The target is GADD45 alpha from scallops (Pectinidae), a member of a family of small stress-induced proteins; the sequence shown may be one domain of it. The binder is a nanobody, a single antibody domain that reaches its target mainly through three loops, CDR1, CDR2 and CDR3. It covers a helical surface where greasy side chains lie beside polar and charged ones.

Target sequence: MTLPDNVECAPEQSTRRPTDIGIALREVLVKSLASNRLTSGVFSCVTLLNTQPEDVSVCVLPDVGPQMDVSINIQHKLLEAYCWENDIPVLRVDSGDKLSAILKSTATNNNASELSDTSCVLVQNPVSSSKEDVLVNKFYNDVMASDIYPRPIIQLPV
Starting binder sequence: QVQLVESGGGLVQTGDSLRLSCAASGRTSDILVMGWFRQAPGKERELVAAIFVRSGGTYYADFAKGRFTISRDNAKNMLYLRMSSLKPEDTAVYYCAAVTEDDDGGHPDLFDYWGQGTQVTVSS

Backbone model:
Amino acid sequence: MTLPDNVECAPEQSTRRPTDIGIALREVLVKSLASNRLTSGVFSCVTLLNTQPEDVSVCVLPDVGPQMDVSINIQHKLLEAYCWENDIPVLRVDSGDKLSAILKSTATNNNASELSDTSCVLVQNPVSSSKEDVLVNKFYNDVMASDIYPRPIIQLPV
Amino acid sequence: QVQLVESGGGLVQTGDSLRLSCAASGRTSDILVMGWFRQAPGKERELVAAIFVRSGGTYYADFAKGRFTISRDNAKNMLYLRMSSLKPEDTAVYYCAAVTEDDDGGHPDLFDYWGQGTQVTVSS
Repeated sequence: MTLPDNVECAPEQSTRRPTDIGIALREVLVKSLASNRLTSGVFSCVTLLNTQPEDVSVCVLPDVGPQMDVSINIQHKLLEAYCWENDIPVLRVDSGDKLSAILKSTATNNNASELSDTSCVLVQNPVSSSKEDVLVNKFYNDVMASDIYPRPIIQLPV
Repeated sequence: QVQLVESGGGLVQTGDSLRLSCAASGRTSDILVMGWFRQAPGKERELVAAIFVRSGGTYYADFAKGRFTISRDNAKNMLYLRMSSLKPEDTAVYYCAAVTEDDDGGHPDLFDYWGQGTQVTVSS
């Protein structure tokens, strides 16, 4: 009757599971697009970073496929270095197609041409942080504190 | 439209330093990023360094860190690359390139404007 060291059942069964970071990131992306705080596409992202880098809270870069465009690799390296110098978190996600699908599925009457280039995405600072914003920031801070390499790639939900 | 003209290349020896210059003219207010690329015979063109024009933020390729310095003189619309501790593997044609606000474009080639290149040859 005494102590179950399997009290790990009790304390570990707090009915909370860690929120899937991919789900949290999707919600950040959807909310940012709906509130006009999302910038996609290489020209628009370079412009925002060049003029108002302090307004950017996170950069999202998808893995490109095995036949990756050399130009996109150069673009990603440039964006990452600039974000690093400005203390802007960079998060890599597992699929450009998933990223594109998430953004295009947002129920807004936006133009598809603004979302035609999702090879790089910037999210600007929210007016007030949501739970998902906090989770994404915590994830990034934990990764940076861990010294684990290579840095993890976030699995986006379908 | 933007025109870019490089200068300062030449033949140097291992360990030498060299400064490349790039004069920009035309609609230079449209430039967002300037950079240096290089291409050795039989190899792909590769980014060496870049600078964000308004913020001054910089990028360096791994092989350039600690040896090369990119800088810009805004008043003169000049881009520079100071190269030190040169090695034979730095032998290449060096190109100045620019990213502009020009948005006529279907395909997103980030660097739209290029100079003709200047040869750097580093002998052992």

Residues are numbered sequentially along each chain. The target's Val42, Phe43 and Val46 form a greasy patch, with Asn50 close by. Ile74, Leu78 and Ala81 offer more greasy surface, interrupted by Gln75, Lys77, Tyr82 and Glu85.

In the starting binder, CDR1 places Leu32 on Val46. CDR2 places Phe52 on Asn50, Leu78 and Tyr82, and Tyr59 on Lys77, Leu78 and Ala81. CDR3 places Leu110 on Val42, Phe43 and Gln75. Framework residues Phe37 and Leu47 rest on Ile74.

The binding labels here come from interface scores on predicted structures, so structures and outcomes alike are computed, not measured. Each variant is compared with the running best, which at first is the starting binder.

### Variant 1: Arg54→Ser and Gly57→Thr

Binding-wise, the Arg54→Ser, Gly57→Thr variant is predicted to be impaired, and the starting binder remains the running best. Both positions are in CDR2. Arg54 lies against the target's Asn50 and hydrogen-bonds to it through its own backbone, while Gly57 only grazes Tyr82 and Glu85. The model gives no trustworthy placement for the variant, so its new contacts can't be read. One plausible reason is that the short serine gives up arginine's reach over Asn50, but the changes are not separated.

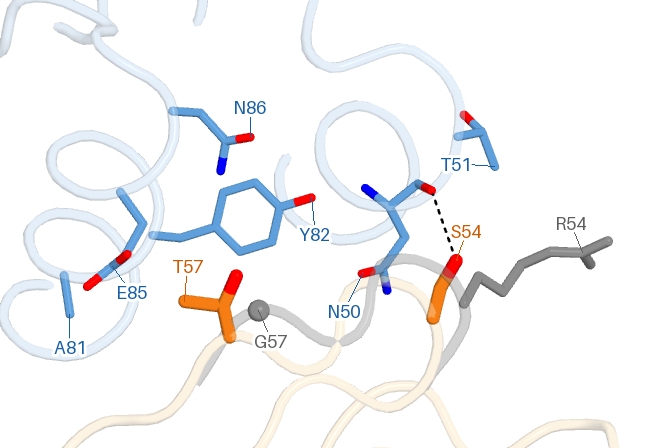
Close-up of Arg54→Ser and Gly57→Thr near the target's Asn50, Tyr82 and Glu85, with the old side chains gray, the new ones orange and the target's residues blue. The close-ups each come from a single predicted structure, whose polar contacts are dashed; the text counts only contacts that most of the models share.

### Variant 2: Thr100→Val and Gly105→Pro

From what the model says, Thr100→Val with Gly105→Pro likely has no effect on binding, so the running best stays. Both positions are in CDR3. Residue 100 makes only slight contact with the target's Phe43, as threonine and as valine alike. Gly105 has no lasting contact, and proline there just brushes Ser116 and Asp117. Nearby, the binder's Asp102 settles against Phe43. Changes at the edge of an interface often matter little, and these contacts are consistent with that.

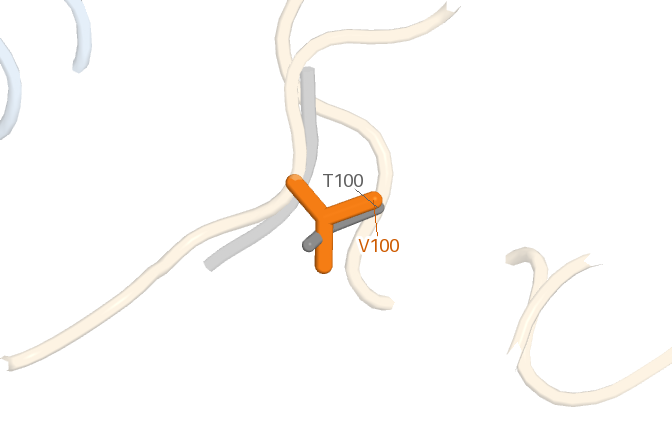
Close-up of Thr100→Val, with no target residue close enough to be drawn.

### Variant 3: Leu32→Val and Leu110→Thr

Within the binder, the Leu32→Val, Leu110→Thr change is predicted to decrease its affinity for the target, and the running best is kept. Leu32, in CDR1, sits on the target's Val46. Leu110, in CDR3, covers Val42, Phe43 and Gln75. Both replacements are smaller, and threonine is also more polar. The likely cost is lost greasy contact on the patch around Phe43, though the variant has no reliable pose to confirm it, and the two changes can't be told apart.

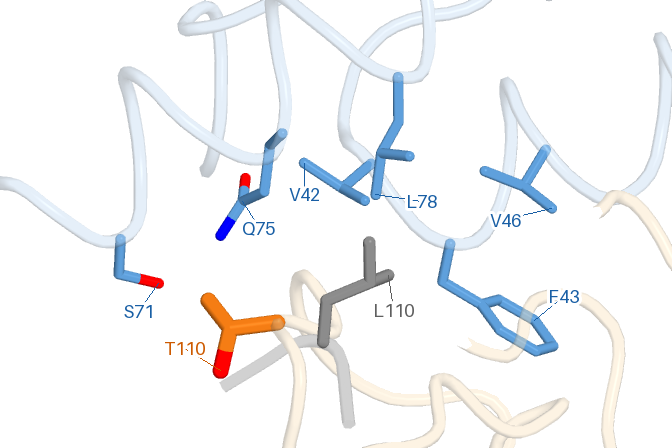
Close-up of Leu110→Thr near the target's Val42, Phe43, Val46 and Gln75.

### Variant 4: Phe52→Trp and Gly57→Thr

Checked Phe52→Trp with Gly57→Thr in silico; the pair looks like a large binder upgrade. Both changes are carried forward, and this variant becomes the running best.

In CDR2, Phe52 covers the target's Asn50, Leu78 and Tyr82. Trp52 spreads over Val46, Leu49, Asn50, Leu79 and Tyr82, and its side chain hydrogen-bonds to the backbone of Leu78. Thr57 now sits firmly against Tyr82 and Glu85, which glycine only grazed. The binder's Leu32 also reaches Asn50, and the Arg54 side chain now bonds to the Asn50 backbone. The one loss is a hydrogen bond from the binder's Ser55 to Tyr82.

Tryptophan's larger aromatic surface, together with its ability to hydrogen-bond, probably helps. Gly57→Thr also appeared in variant 1, with a poorer prediction, so its own share is unclear.

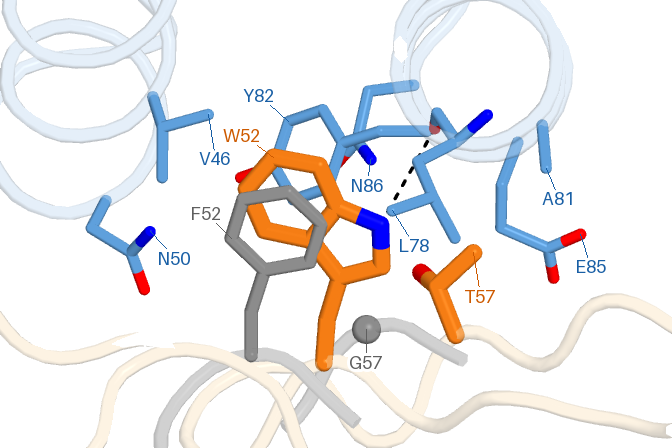
Close-up of Phe52→Trp and Gly57→Thr near the target's Val46, Asn50, Leu78, Tyr82 and Glu85.

### Variant 5: Trp52→Ile and Asp109→Ser

Binding to the target under Trp52→Ile with Asp109→Ser is predicted to be severely impaired, so the running best is unchanged. Trp52 holds the broad contact just described, including its bond to the Leu78 backbone. Asp109, in CDR3, only skims the target's Phe43 and Ser71. Isoleucine is greasy but smaller, has no aromatic ring and cannot form a side-chain hydrogen bond. That is the likelier source of the damage, although the serine change came with it and the variant's pose is not dependable.

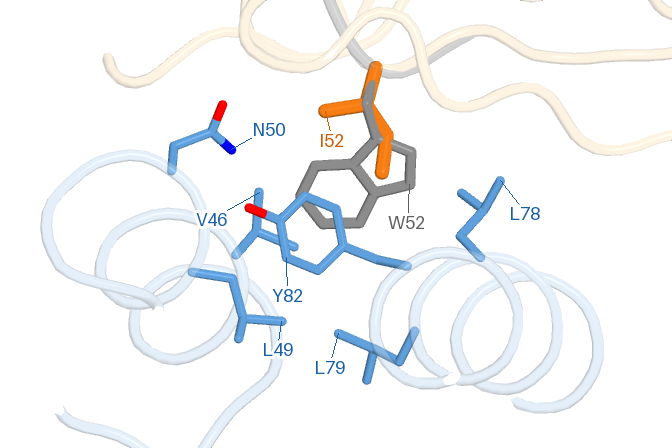
Close-up of Trp52→Ile, laid onto the earlier design's pose, near the target's Val46, Leu49, Asn50, Leu78, Leu79 and Tyr82.

### Variant 6: Tyr59→Ile and Pro108→Ile

Binding-wise, the Tyr59→Ile, Pro108→Ile variant is predicted to be far worse, and it is set aside. Tyr59, at the far end of CDR2, lies across the target's Lys77 and Ala81. Pro108, in CDR3, hydrogen-bonds through its backbone to Ser71. With isoleucine at both positions, no confident arrangement emerges. Losing tyrosine's aromatic ring and hydroxyl may be costly beside a lysine and an alanine, but the proline change could contribute too.

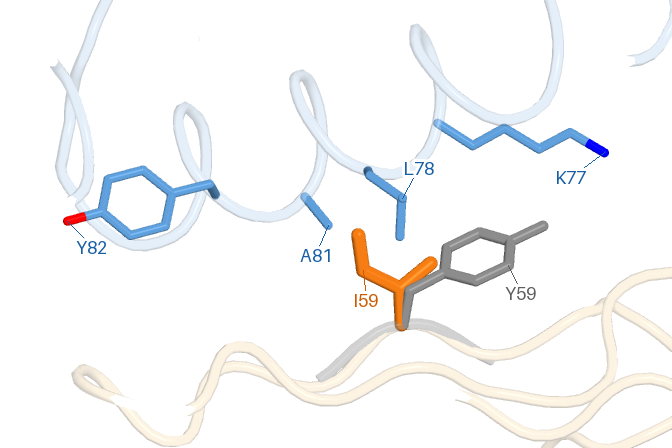
Close-up of Tyr59→Ile, laid onto the earlier design's pose, near the target's Lys77, Leu78, Ala81 and Tyr82.

### Variant 7: Thr100→Val and Glu101→Tyr

From what the model says, Thr100→Val with Glu101→Tyr likely has no effect on binding, and the running best stays. Both are CDR3 positions. Residue 100 again makes only a glancing contact with the target's Phe43. Glu101 has no stable partner, whereas Tyr101 lies against Thr47. The binder's His107 moves onto Phe43 as Asp103 leaves it. The new contact and the exchange at Phe43 seem to bring no net gain, a reminder that an added contact is not always an added benefit.

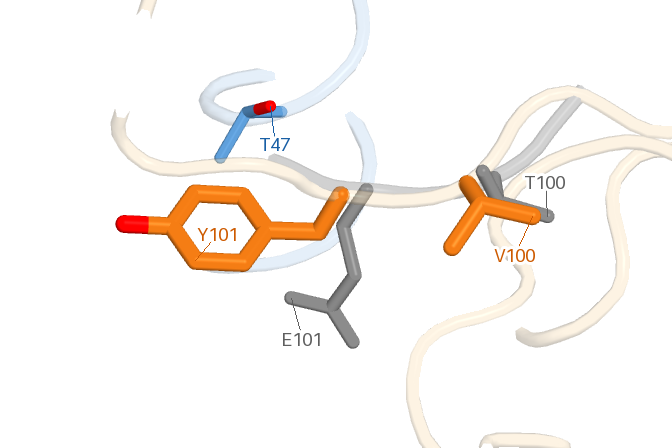
Close-up of Glu101→Tyr and Thr100→Val near the target's Thr47.

### Variant 8: Thr100→Val and Asp112→Ser

Within the binder, the Thr100→Val, Asp112→Ser change is predicted to increase its affinity for the target. Both changes are carried forward in a new running best.

Val100 touches the target's Phe43 as lightly as Thr100 did. Asp112, near the end of CDR3, also meets Phe43 only lightly, and Ser112 has no steady contact at all. The gain therefore doesn't come from new contacts at these positions. Removing a negative charge near a greasy ring may help. Thr100→Val made no predicted difference in two earlier pairings, which points towards Asp112→Ser, but the serine was never tried alone.

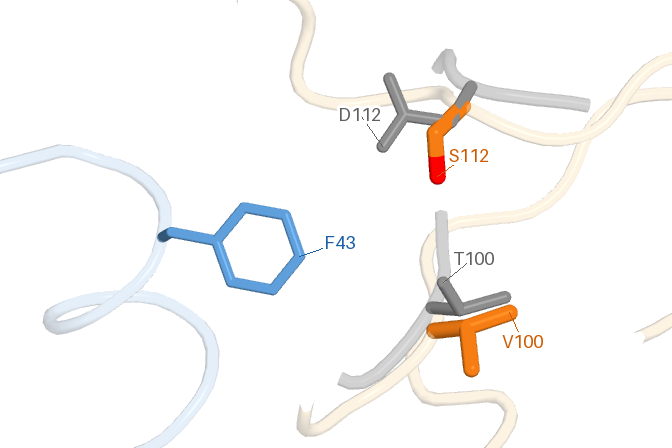
Close-up of Thr100→Val and Asp112→Ser near the target's Phe43.

### Variant 9: Arg54→Ser and Tyr59→Glu

Checked Arg54→Ser with Tyr59→Glu in silico; it looks like a severe binder downgrade, and the running best holds. Arg54 uses its side chain to hydrogen-bond to the backbone of the target's Asn50, and Tyr59 covers Lys77 and Ala81. The variant's placement is too uncertain to interpret. Glutamate could in principle attract Lys77, but it lacks tyrosine's aromatic surface, and the charge evidently doesn't rescue the pair. Serine's shorter reach at position 54 may add to the loss.

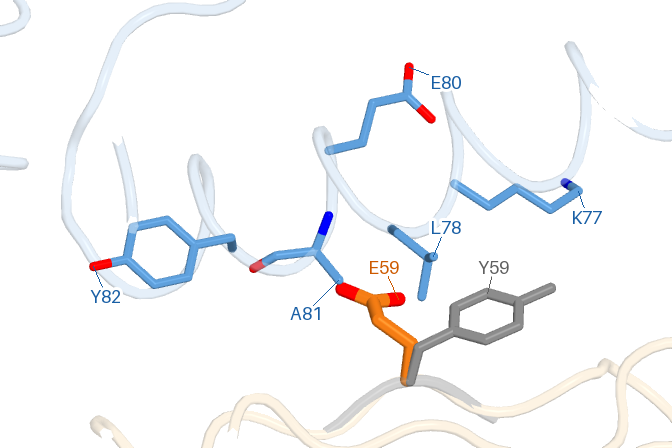
Close-up of Tyr59→Glu, laid onto the earlier design's pose, near the target's Lys77, Leu78, Ala81 and Tyr82.

### Variant 10: Tyr59→Leu and Leu110→His

Binding to the target under Tyr59→Leu with Leu110→His is predicted to be badly impaired, and neither change is kept. Tyr59 rests on Lys77 and Ala81, while Leu110 rests on Val42, Phe43 and Val46. Leucine is greasy but not aromatic, and histidine is more polar than the leucine it replaces. Each swap plausibly suits its surroundings less well, but the variant yields no clear pose and the pair can't be divided.

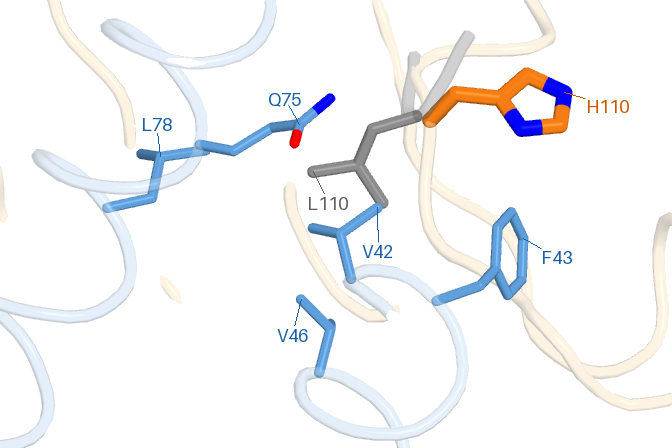
Close-up of Leu110→His, laid onto the earlier design's pose, near the target's Val42, Phe43, Val46 and Gln75.

### Variant 11: Asp103→Tyr and Asp109→Lys

Binding-wise, the Asp103→Tyr, Asp109→Lys variant is predicted to be impaired, so the running best stays in place. Position 103, in CDR3, has no lasting target contact before or after. Asp109 skims the target's Phe43 and Ser71, and Lys109 loses even that. Elsewhere, the binder's Arg54 gains a side-chain bond to the Thr51 backbone, while Trp52 lets go of Leu79. Reversing the charge at position 109 may be unhelpful, but the contacts give only a partial explanation.

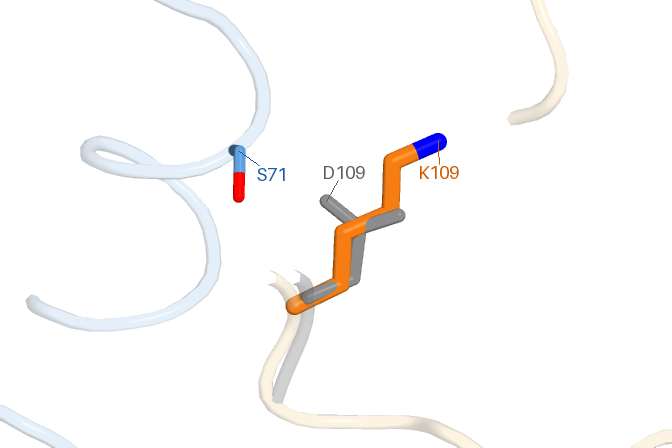
Close-up of Asp109→Lys near the target's Ser71.

### Variant 12: Tyr59→Ala and Asp103→Lys

From what the model says, Tyr59→Ala with Asp103→Lys likely diminishes binding by a wide margin, and the running best is retained. Tyr59 covers the target's Lys77 and Ala81, and Asp103 has no steady contact to lose. Alanine removes nearly all of tyrosine's side chain, so lost surface is the natural suspect. The lysine's effect is not isolated, and the predicted pose is too unsure to settle the matter.

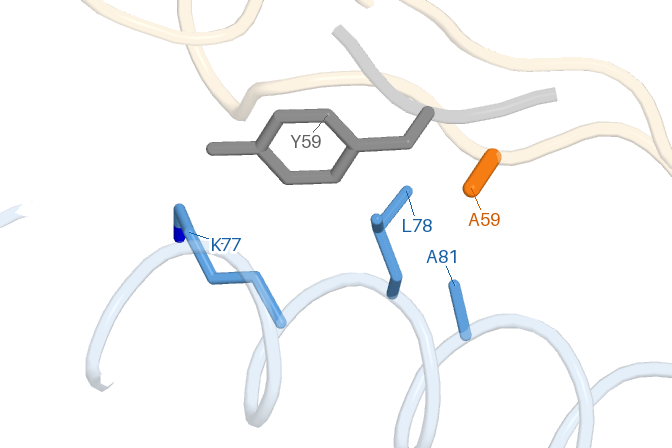
Close-up of Tyr59→Ala near the target's Lys77, Leu78 and Ala81.

### Variant 13: Val100→Ile and Leu110→Ser

Within the binder, the Val100→Ile, Leu110→Ser change is predicted to decrease its affinity for the target sharply, and it goes no further. Val100 only grazes the target's Phe43, and isoleucine is a close relative. Leu110 is set against Val42, Phe43 and Val46, where serine is both smaller and more polar. The serine is thus the likelier culprit, though the variant has no firm pose and the changes were made together.

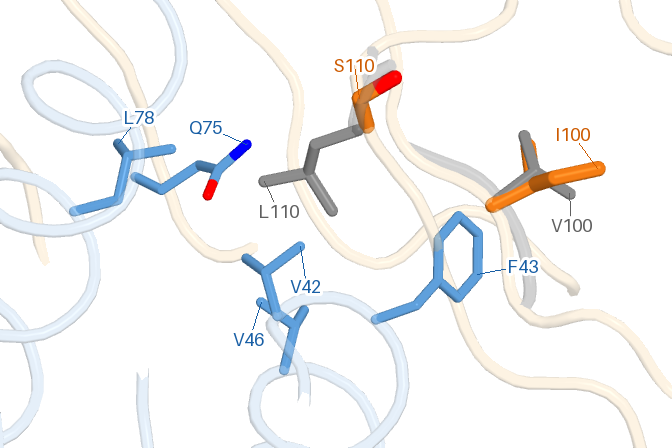
Close-up of Leu110→Ser and Val100→Ile, laid onto the earlier design's pose, near the target's Val42, Phe43, Val46 and Gln75.

### Variant 14: Tyr59→Trp and Asp109→Tyr

Checked Tyr59→Trp with Asp109→Tyr in silico; it looks like a binder downgrade, and the running best stands. Trp59 stays on Lys77 and Ala81, just as Tyr59 does. Tyr109 rests on Ser71 but no longer touches Phe43. These contacts don't explain the poorer prediction. Tryptophan is bulkier than tyrosine and lacks its hydroxyl, which may matter, but the change at position 109 could be responsible instead.

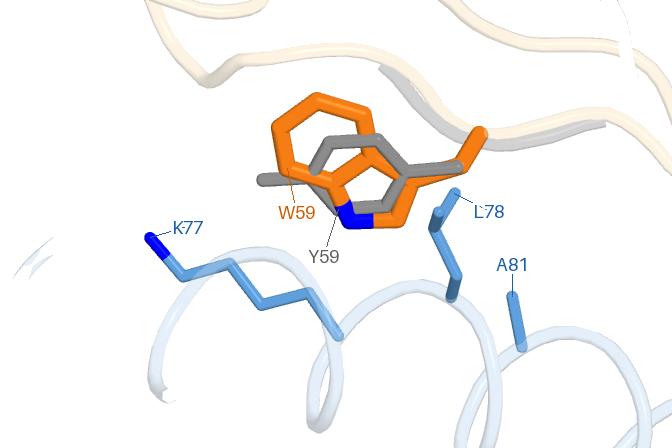
Close-up of Tyr59→Trp near the target's Lys77, Leu78 and Ala81.

### Variant 15: Tyr59→Ile and Asp103→Ala

Binding to the target under Tyr59→Ile with Asp103→Ala is predicted to be greatly impaired, and the running best is untouched. This time the contacts can be read. Ile59 sits on Leu78 and Ala81 but gives up Lys77. Elsewhere in the binder, Trp52 loses Leu79 and Thr57 loses its hydrogen bond to Glu85, while Val33 gains Leu78 and Ser55 gains Tyr82. Position 103 has no steady contact either way, so the loss of tyrosine's aromatic, partly polar side chain is the more likely cause.

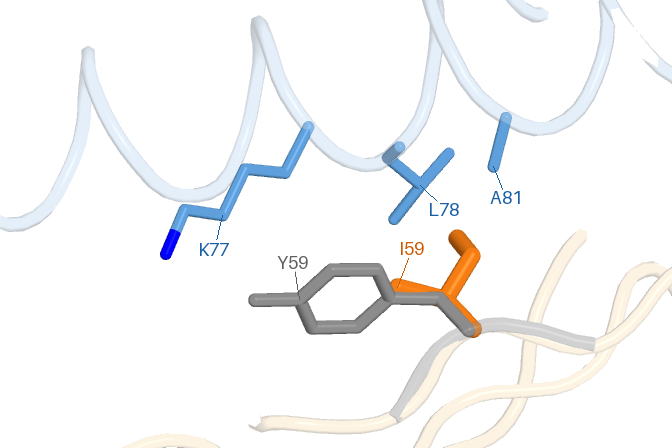
Close-up of Tyr59→Ile near the target's Lys77, Leu78 and Ala81.

### Variant 16: Arg54→Leu and Phe111→Ser

Binding-wise, the Arg54→Leu, Phe111→Ser variant is predicted to be far worse, and it is not adopted. Arg54 hydrogen-bonds through its side chain to the Asn50 backbone, which leucine's side chain cannot do. Phe111, in CDR3, lies on the target's Leu78, where serine offers little greasy surface. Either loss could hurt, and with no reliable pose the two can't be ranked.

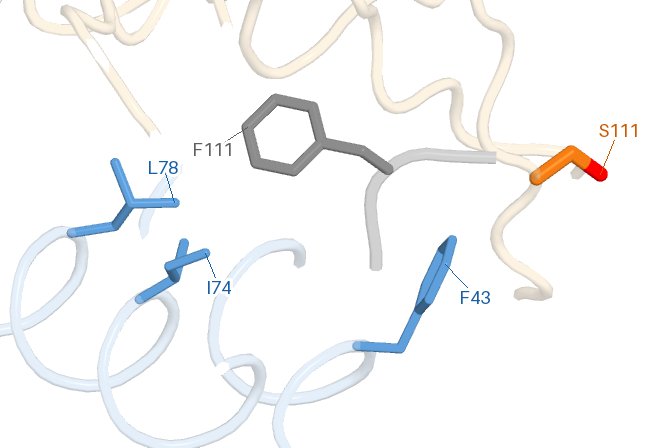
Close-up of Phe111→Ser, laid onto the earlier design's pose, near the target's Phe43, Ile74 and Leu78.

### The best design

The overall best is variant 8, which carries Phe52→Trp, Gly57→Thr, Thr100→Val and Asp112→Ser. It is predicted to bind far better than the starting binder, and its modelled interface is confident.

Final binder sequence: QVQLVESGGGLVQTGDSLRLSCAASGRTSDILVMGWFRQAPGKERELVAAIWVRSGTTYYADFAKGRFTISRDNAKNMLYLRMSSLKPEDTAVYYCAAVVEDDDGGHPDLFSYWGQGTQVTVSS

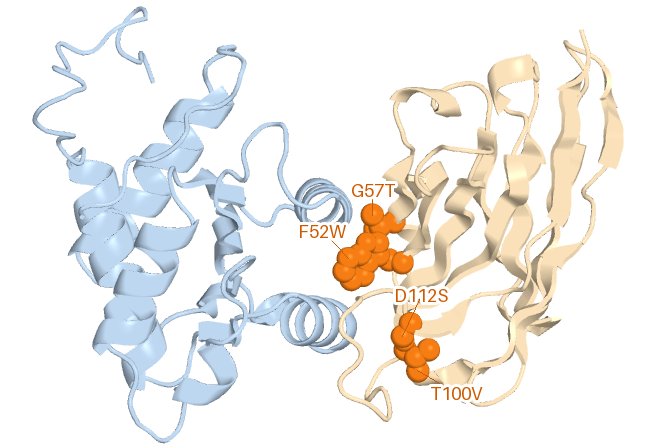
The whole final complex, with the target pale blue, the binder pale orange and the side chains that differ from the start shown as orange spheres.

### What this target wants from a binder

The predictions favor a large aromatic side chain at position 52, able to cover the target from Val46 to Tyr82 and to hydrogen-bond to the Leu78 backbone. Tryptophan fits that description. Isoleucine there came with a steep predicted loss, though alongside another change.

Position 59 favors tyrosine over Lys77 and Ala81. Every replacement tried was predicted to be worse, always with a partner change. The non-aromatic ones all fell far, and tryptophan fell less.

Position 110 favors a greasy side chain against Val42, Phe43 and Val46. Threonine, histidine and serine all appeared in weaker predictions. Phe111 on Leu78 and Leu32 near Val46 probably serve a similar role, on thinner evidence.

At position 54, arginine's side-chain bond to the Asn50 backbone looks worth keeping, since neither serine nor leucine appeared in a successful pair. Thr57 fits well beside Tyr82 and Glu85 when Trp52 is present, but its separate value is unknown.

At the rim, position 100 tolerates valine, and position 101 accepts glutamate or tyrosine with little predicted difference. Serine at 112 may be better than aspartate, while Asp109 is best left alone on present evidence. Above all, the predictions advise against small or polar replacements on the greasy patch, and against trading away the aromatic residues of CDR2.